Engineer: The target is a GGDEF domain-containing protein from an Actinomycetes bacterium, possibly just one domain of it: MEITPKLLAEIYFENDGEIDLLTGAIAPNRLNQIIEREVNLSKRNSDNLTIISVNLDLNSITSIGIQQQVLEIEEQLIQIHFQIKALLREVDCIGRVSTHGFWVFIKVKTSSDSSKLVDRIKEISPGNLVISVIDYTQGESQLQWYEKIDKEHFQ

The starting design is a 66-residue minibinder: MKTLEEIAKELAEEILKKGITDPEEILEAAEELAEKRFPKGGGSPNYFMLVNIIINKVLKELAKNQ

Backbone model:
């Protein structure tokens, strides 16, 4: 499949400021507010913060023609969000951050907690996910943390 | 060290100063400004987050004048 700007522009990615209208995931601006608040709180409470970046591998899409490719992508995004949401604790959250990607934001006591969740995410259907785990490093800015996520995303 | 929220506030103010009120023009302006900060553009979660936050701030400010 050829991944083009036209394909990406056709994928439904709209929200009401709180919720992504396609999937029901947390909207980008709301997710950013949550994360910025938790980074500020972590300066005092020593919580370990982690973002799990989860992207649908667009090369796994089998439909032919942009309209059918968009429908397949959108259906898989809905299922990915639904299945990941079912794995999360009440205090965890998942937000849609791109046309085909989510950030799962968690607070963990140990690295084994994030590893267990990542293993479970890898097992969901459709199973064609690109996953990165980026821990917040105490003392860095929220923006420095986000830039590490982009760096992993584009390697 | 500015946060993403603080950057978005500054960029929203730039759009408002231009007097742009049409939603499609606001989107185009936000996309242009966000690409300068995140040059990898539409492949970047950070780009999409910044665009979304800018637009939300502009639309909220315009709604105060209605």
């Amino acid at each position: 499949m050829e991944i083009t700007p036209k394909l990406l522009a056709e994928i439904y990615f709209e929200n009401d400021g709180e919720i992504d209208l396609l999937t029901g995931a947390i909207a980008p601006n709301r997710l950013n507010q949550i994360i910025e608040r938790e980074v500020n709180l972590s300066k005092r409470n020593s919580d370990n913060l982690t973002i799990i970046s989860v992207n649908l591998d667009l090369n796994s899409i089998t439909s032919i023609g942009i309209q059918q490719q968009v429908l397949e992508i959108e259906e898989q995004l809905i299922q990915i969000h639904f299945q990941i949401k079912a794995l999360l604790r009440e205090v965890d959250c998942i937000g849609r951050v791109s046309t085909h990607g989510f950030w799962v934001f968690i607070k963990v006591k140990t690295s084994s907690d994030s590893s267990k969740l990542v293993d479970r995410i890898k097992e969901i259907s459709p199973g064609n996910l690109v996953i990165s785990v980026i821990d917040y490093t105490q003392g860095e800015s929220q923006l420095q943390w986000y830039e590490k996520i982009d760096k992993e995303h584009f390697q | 060290m500015k946060t993403l929220e603080e950057i978005a506030k500054e960029l929203a103010e730039e759009i408002l100063k231009k007097g742009i009120t049409d939603p499609e023009e606001i989107l185009e302006a936000a996309e242009e400004l966000a690409e300068k900060r995140f040059p990898k553009g539409g492949g970047s979660p950070n780009y999409f987050m910044l665009v979304n936050i800018i637009i939300n701030k502009v639309l909220k400010e315009l709604a105060k004048n209605q």

Where do they meet?

Analyst: The binder's third helix lies against the target's Phe13, Pro28, Asn29, Val97 and Trp103. The loop preceding that helix runs past target His153 and Phe154, and the binder's N-terminal end sits near target Glu36 and Tyr146. All structures and outcomes here are computed rather than measured, with each binding change reflecting how a structure prediction model rates the interface.

Engineer: What does Met1Tyr do at the binder's N-terminus?

Analyst: It is predicted to be neutral. Methionine touches target Gln144, while tyrosine touches Ser141 instead, apparently an even trade. The starting design remains the baseline.

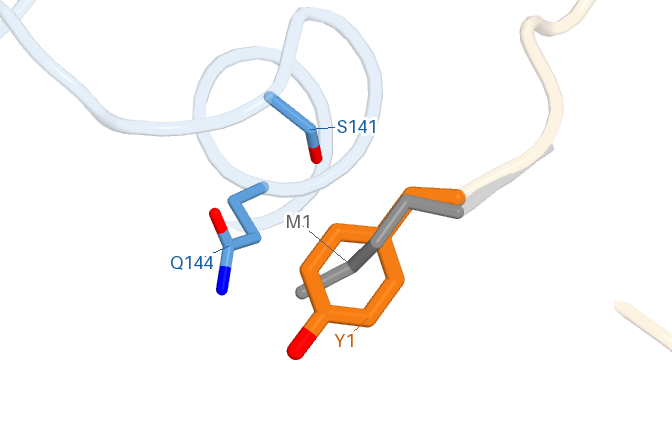
Met1Tyr beside target Ser141 and Gln144, with the old side chain gray, the new one orange and target residues blue. Dashes in these pictures mark polar contacts in a single prediction; the discussion ignores those that don't recur across predictions.

Engineer: And Asn52Glu, in the third helix?

Analyst: Predicted affinity decreases. Both side chains rest against target Pro28, but glutamate exchanges a hydrogen bond to the Asn29 backbone for one to Asn15. Unlike asparagine, its carboxylate cannot donate hydrogen bonds, which may suit this spot poorly.

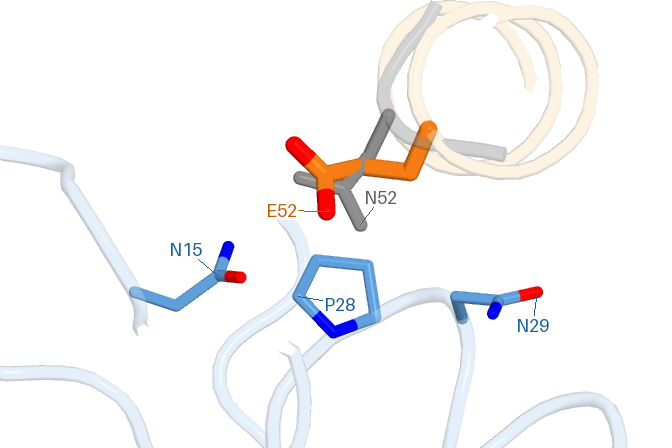
Asn52Glu with target Asn15, Pro28 and Asn29.

Engineer: How about Phe48Asn, a turn earlier?

Analyst: Predicted affinity holds steady. Phenylalanine lies against target Phe13, Ser98 and Thr99, and the smaller, polar asparagine keeps only Phe13. The lost contacts seem to cost little.

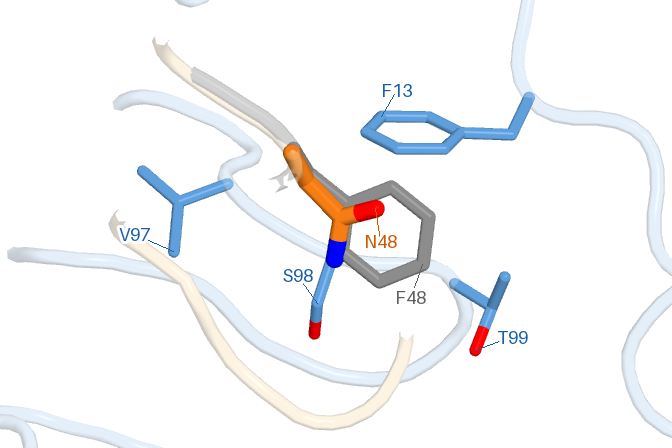
Phe48Asn with target Phe13, Val97, Ser98 and Thr99.

Engineer: What about Phe48Val?

Analyst: This mutant is about as likely to bind, by the model. Valine keeps target Phe13 and trades Ser98 and Thr99 for the nonpolar Pro28 and Val97. Binder Arg37 also loses its salt bridge to target Glu147, without an evident net penalty.

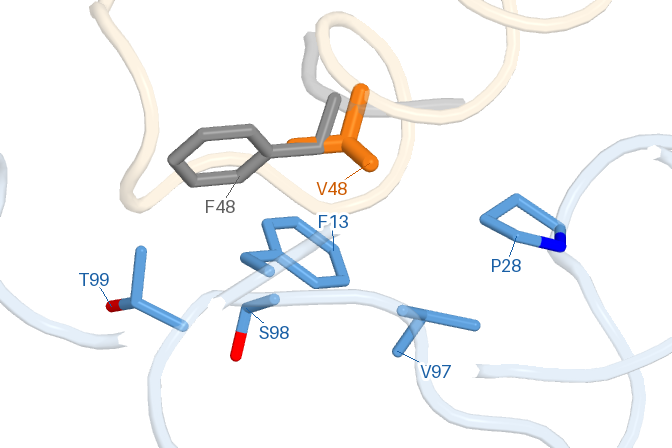
Phe48Val with target Phe13, Pro28, Val97, Ser98 and Thr99.

Engineer: And Phe48Tyr?

Analyst: Predicted affinity increases, making this the new baseline. Tyrosine meets the same target residues as phenylalanine, so its own contacts don't explain the gain. The nearby binder loop does shift: Pro39 takes over from Lys40 against target Phe154, and Gly42 takes over Gly43's backbone hydrogen bond to target His153.

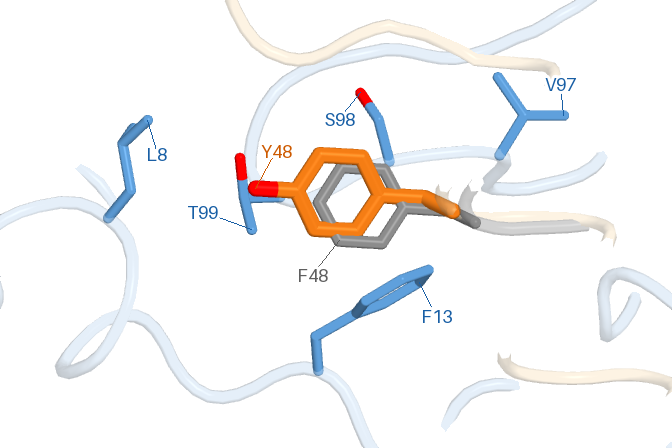
Phe48Tyr with target Leu8, Phe13, Val97, Ser98 and Thr99.

Engineer: What happens with Ile53Leu, further along that helix?

Analyst: The replacement is predicted to be deleterious. Isoleucine spans target Asn29 and Asn32, whereas leucine loses Asn32, though it adds a backbone hydrogen bond to Asn29. Isoleucine's branch nearer the backbone may fit this surface better.

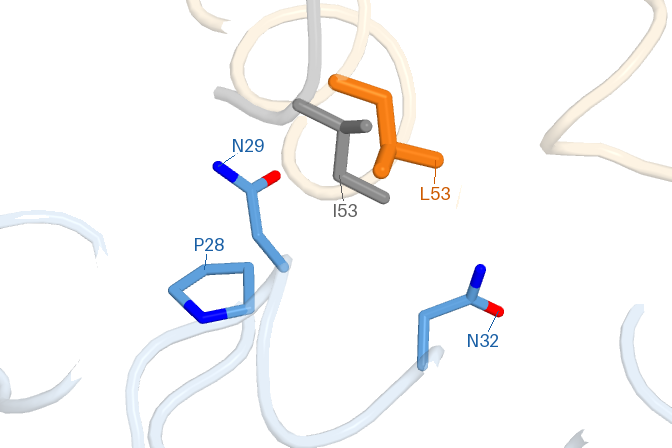
Ile53Leu with target Pro28, Asn29 and Asn32.

Engineer: How does Leu4Tyr fare in the first helix?

Analyst: It is less likely to bind, by the model. In the baseline, leucine nestles among target Asn32, Leu143 and Tyr146. Tyrosine retains only Tyr146, and neighboring binder Glu5 loses its backbone hydrogen bond to target Glu36. The ring is probably too bulky here.

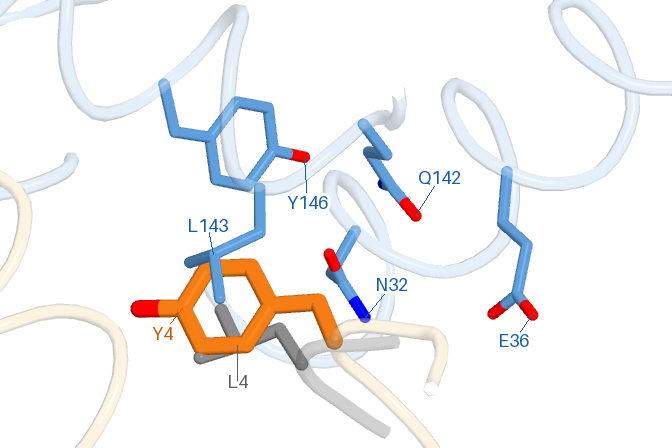
Leu4Tyr with target Asn32, Glu36, Gln142, Leu143 and Tyr146.

Engineer: And Ser44Asn, just before the third helix?

Analyst: Predicted affinity drops. Like serine, asparagine hydrogen-bonds to target Asp150 and touches Phe154, but binder Pro39 loses its contact with Phe154. A larger side chain may disturb the loop.

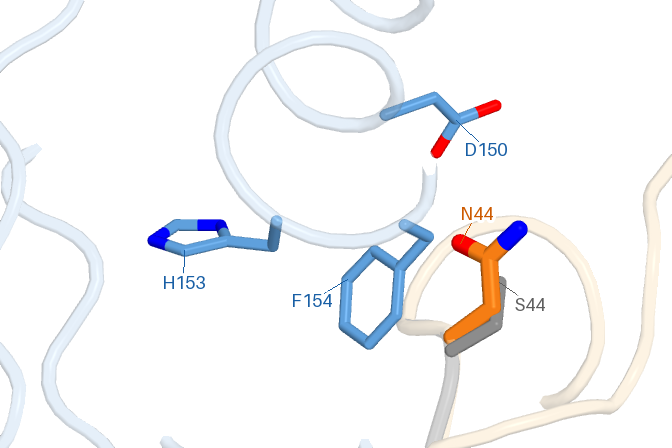
Ser44Asn with target Asp150, His153 and Phe154.

Engineer: What does Met1Trp do?

Analyst: It lowers predicted affinity. Tryptophan touches target Ser141 and Gln144, just as methionine does in this baseline. The binder's loop reverts to its starting contacts with target His153 and Phe154, but nothing local explains the decrease.

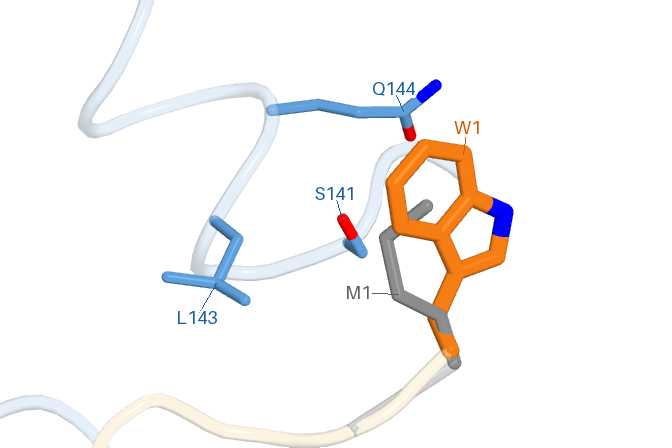
Met1Trp with target Ser141, Leu143 and Gln144.

Engineer: What about Gly41Met, in the loop before the third helix?

Analyst: The model makes this mutant less likely to bind. Glycine and methionine both only graze target Phe154. The added side chain finds no real partner, and may cost the loop some of the backbone freedom glycine allows.

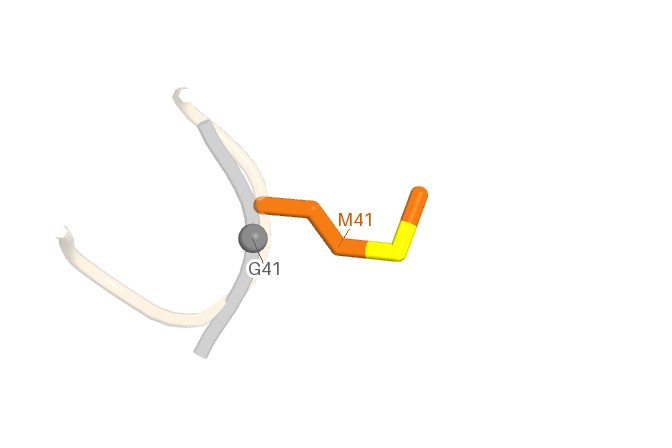
Gly41Met, with no target residue close enough to be drawn.

Engineer: And Gly42Leu, next door?

Analyst: That is predicted to be beneficial, and it joins Phe48Tyr in the baseline. Leucine keeps glycine's backbone hydrogen bond to target His153 and reaches target Ile3, Leu8 and His100. Covering this largely nonpolar patch plausibly outweighs the loss of binder Ser44's hydrogen bond to target Asp150.

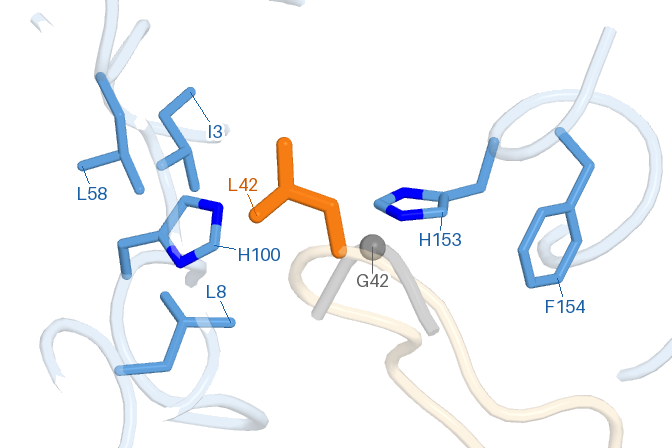
Gly42Leu with target Ile3, Leu8, Leu58, His100, His153 and Phe154.

Engineer: Back in the first helix, what does Leu4Arg do?

Analyst: Predicted affinity falls sharply. Arginine keeps leucine's neighbors, target Asn32, Leu143 and Tyr146, but brings a charge to a partly hydrophobic niche without forming a salt bridge. Together with the tyrosine result, this suggests a need for something compact and nonpolar.

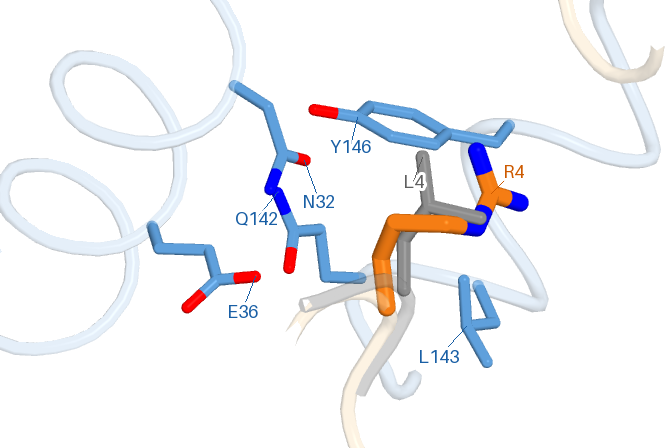
Leu4Arg with target Asn32, Glu36, Gln142, Leu143 and Tyr146.

Engineer: How about Glu5Tyr?

Analyst: It is predicted to be deleterious. The backbone hydrogen bond to target Glu36 survives, and the ring adds no contact. Removing an acid near another acid might seem helpful, yet distant contacts slip, including binder Ile53 against target Pro28. The cause is unclear.

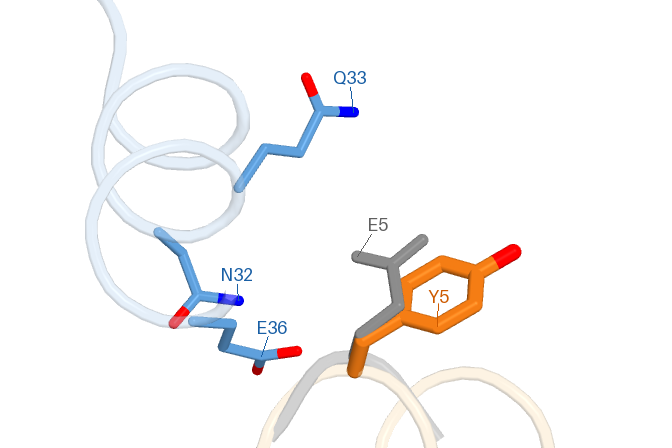
Glu5Tyr with target Asn32, Gln33 and Glu36.

Engineer: And Met49Tyr, in the third helix?

Analyst: This mutant is far less likely to bind, by the model, which cannot place it on the target with confidence. Methionine fits among target Pro28, Val97 and Trp103. A rigid ring probably cannot follow that flexible chain into the hydrophobic space, though there is no reliable structure to show it.

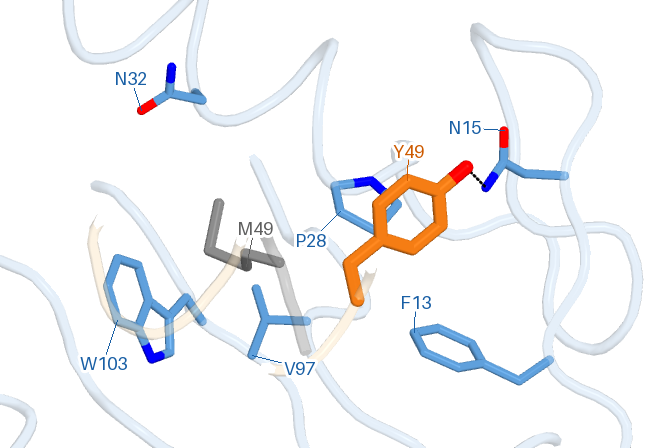
Met49Tyr with target Phe13, Asn15, Pro28, Asn32, Val97 and Trp103.

Engineer: What comes of Pro39Arg, in the loop?

Analyst: Predicted affinity is essentially unchanged, so the baseline stands. Arginine leans on target Phe154 as proline does, while binder Leu42 trades target Ile3 for Phe154. This contact seems able to accommodate quite different side chains.

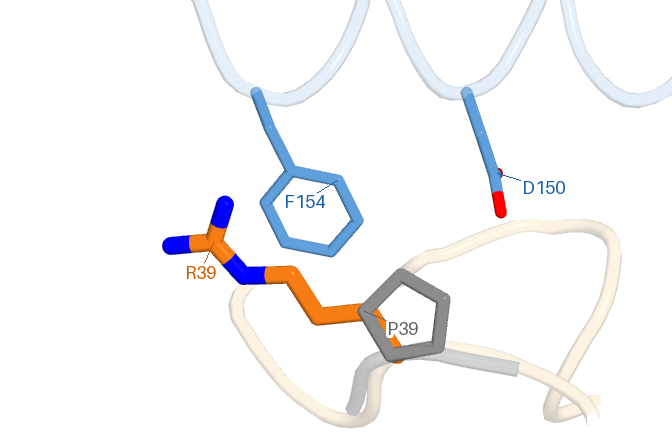
Pro39Arg with target Asp150 and Phe154.

Engineer: And Ser44Lys?

Analyst: Predicted affinity decreases. Lysine gives up serine's contact with target Phe154 and lies against Asp150, but forms no salt bridge. Binder Leu42 also loses target Ile3 and its hydrogen bond to His153. As with asparagine, extra size may unsettle the loop.

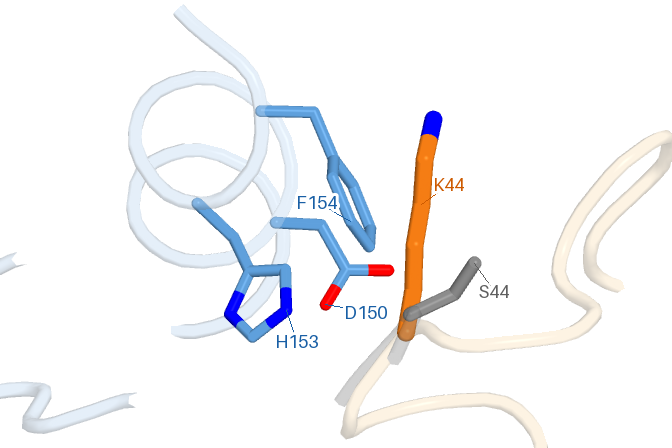
Ser44Lys with target Asp150, His153 and Phe154.

Engineer: What about Asn56Leu, in the third helix?

Analyst: The mutant is more likely to bind, by the model, and becomes the baseline. Asparagine hydrogen-bonds to target Asn15, whereas leucine settles against Gly17 and Asn29. Close packing there may be worth more than a hydrogen bond that water can also supply.

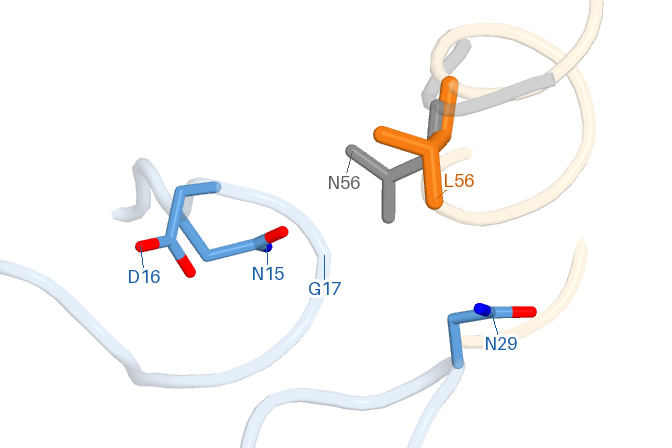
Asn56Leu with target Asn15, Asp16, Gly17 and Asn29.

Engineer: Which design comes out best overall?

Analyst: The one carrying Phe48Tyr, Gly42Leu and Asn56Leu. Its predicted affinity is far above that of the start, and its modelled interface is confident. Its sequence is: MKTLEEIAKELAEEILKKGITDPEEILEAAEELAEKRFPKGLGSPNYYMLVNIIILKVLKELAKNQ

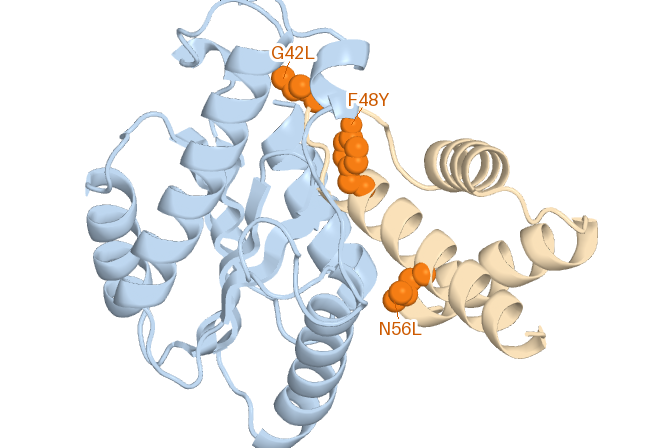
The final complex, with the target pale blue, the binder pale orange and side chains that differ from the start as orange spheres.

Engineer: So what does this target want from a binder?

Analyst: The predictions favor nonpolar side chains shaped to their sites. Binder Met49, against target Pro28, Val97 and Trp103, and binder Leu4, against target Leu143 and Tyr146, look the most sensitive. Leucine is favored at binder position 42, reaching target Ile3, Leu8 and His100, and at position 56, against target Gly17 and Asn29. Tyrosine does best at position 48, although smaller residues match phenylalanine there.

Around these, the predictions favor keeping the binder's isoleucine at 53, neutral asparagine at 52, small serine at 44, glycine at 41 and glutamate at 5. Binder Pro45 rests on target Val97, Trp103 and His153, and binder Asn46 hydrogen-bonds to target Tyr146 and Asp150, but neither is varied, so their importance is only inferred.

The predictions argue against tyrosine at binder positions 4, 5 and 49, tryptophan at 1, arginine at 4, glutamate at 52, and larger side chains at 41 or 44. Added bulk is most promising where it can reach uncovered target surface without crowding an existing fit.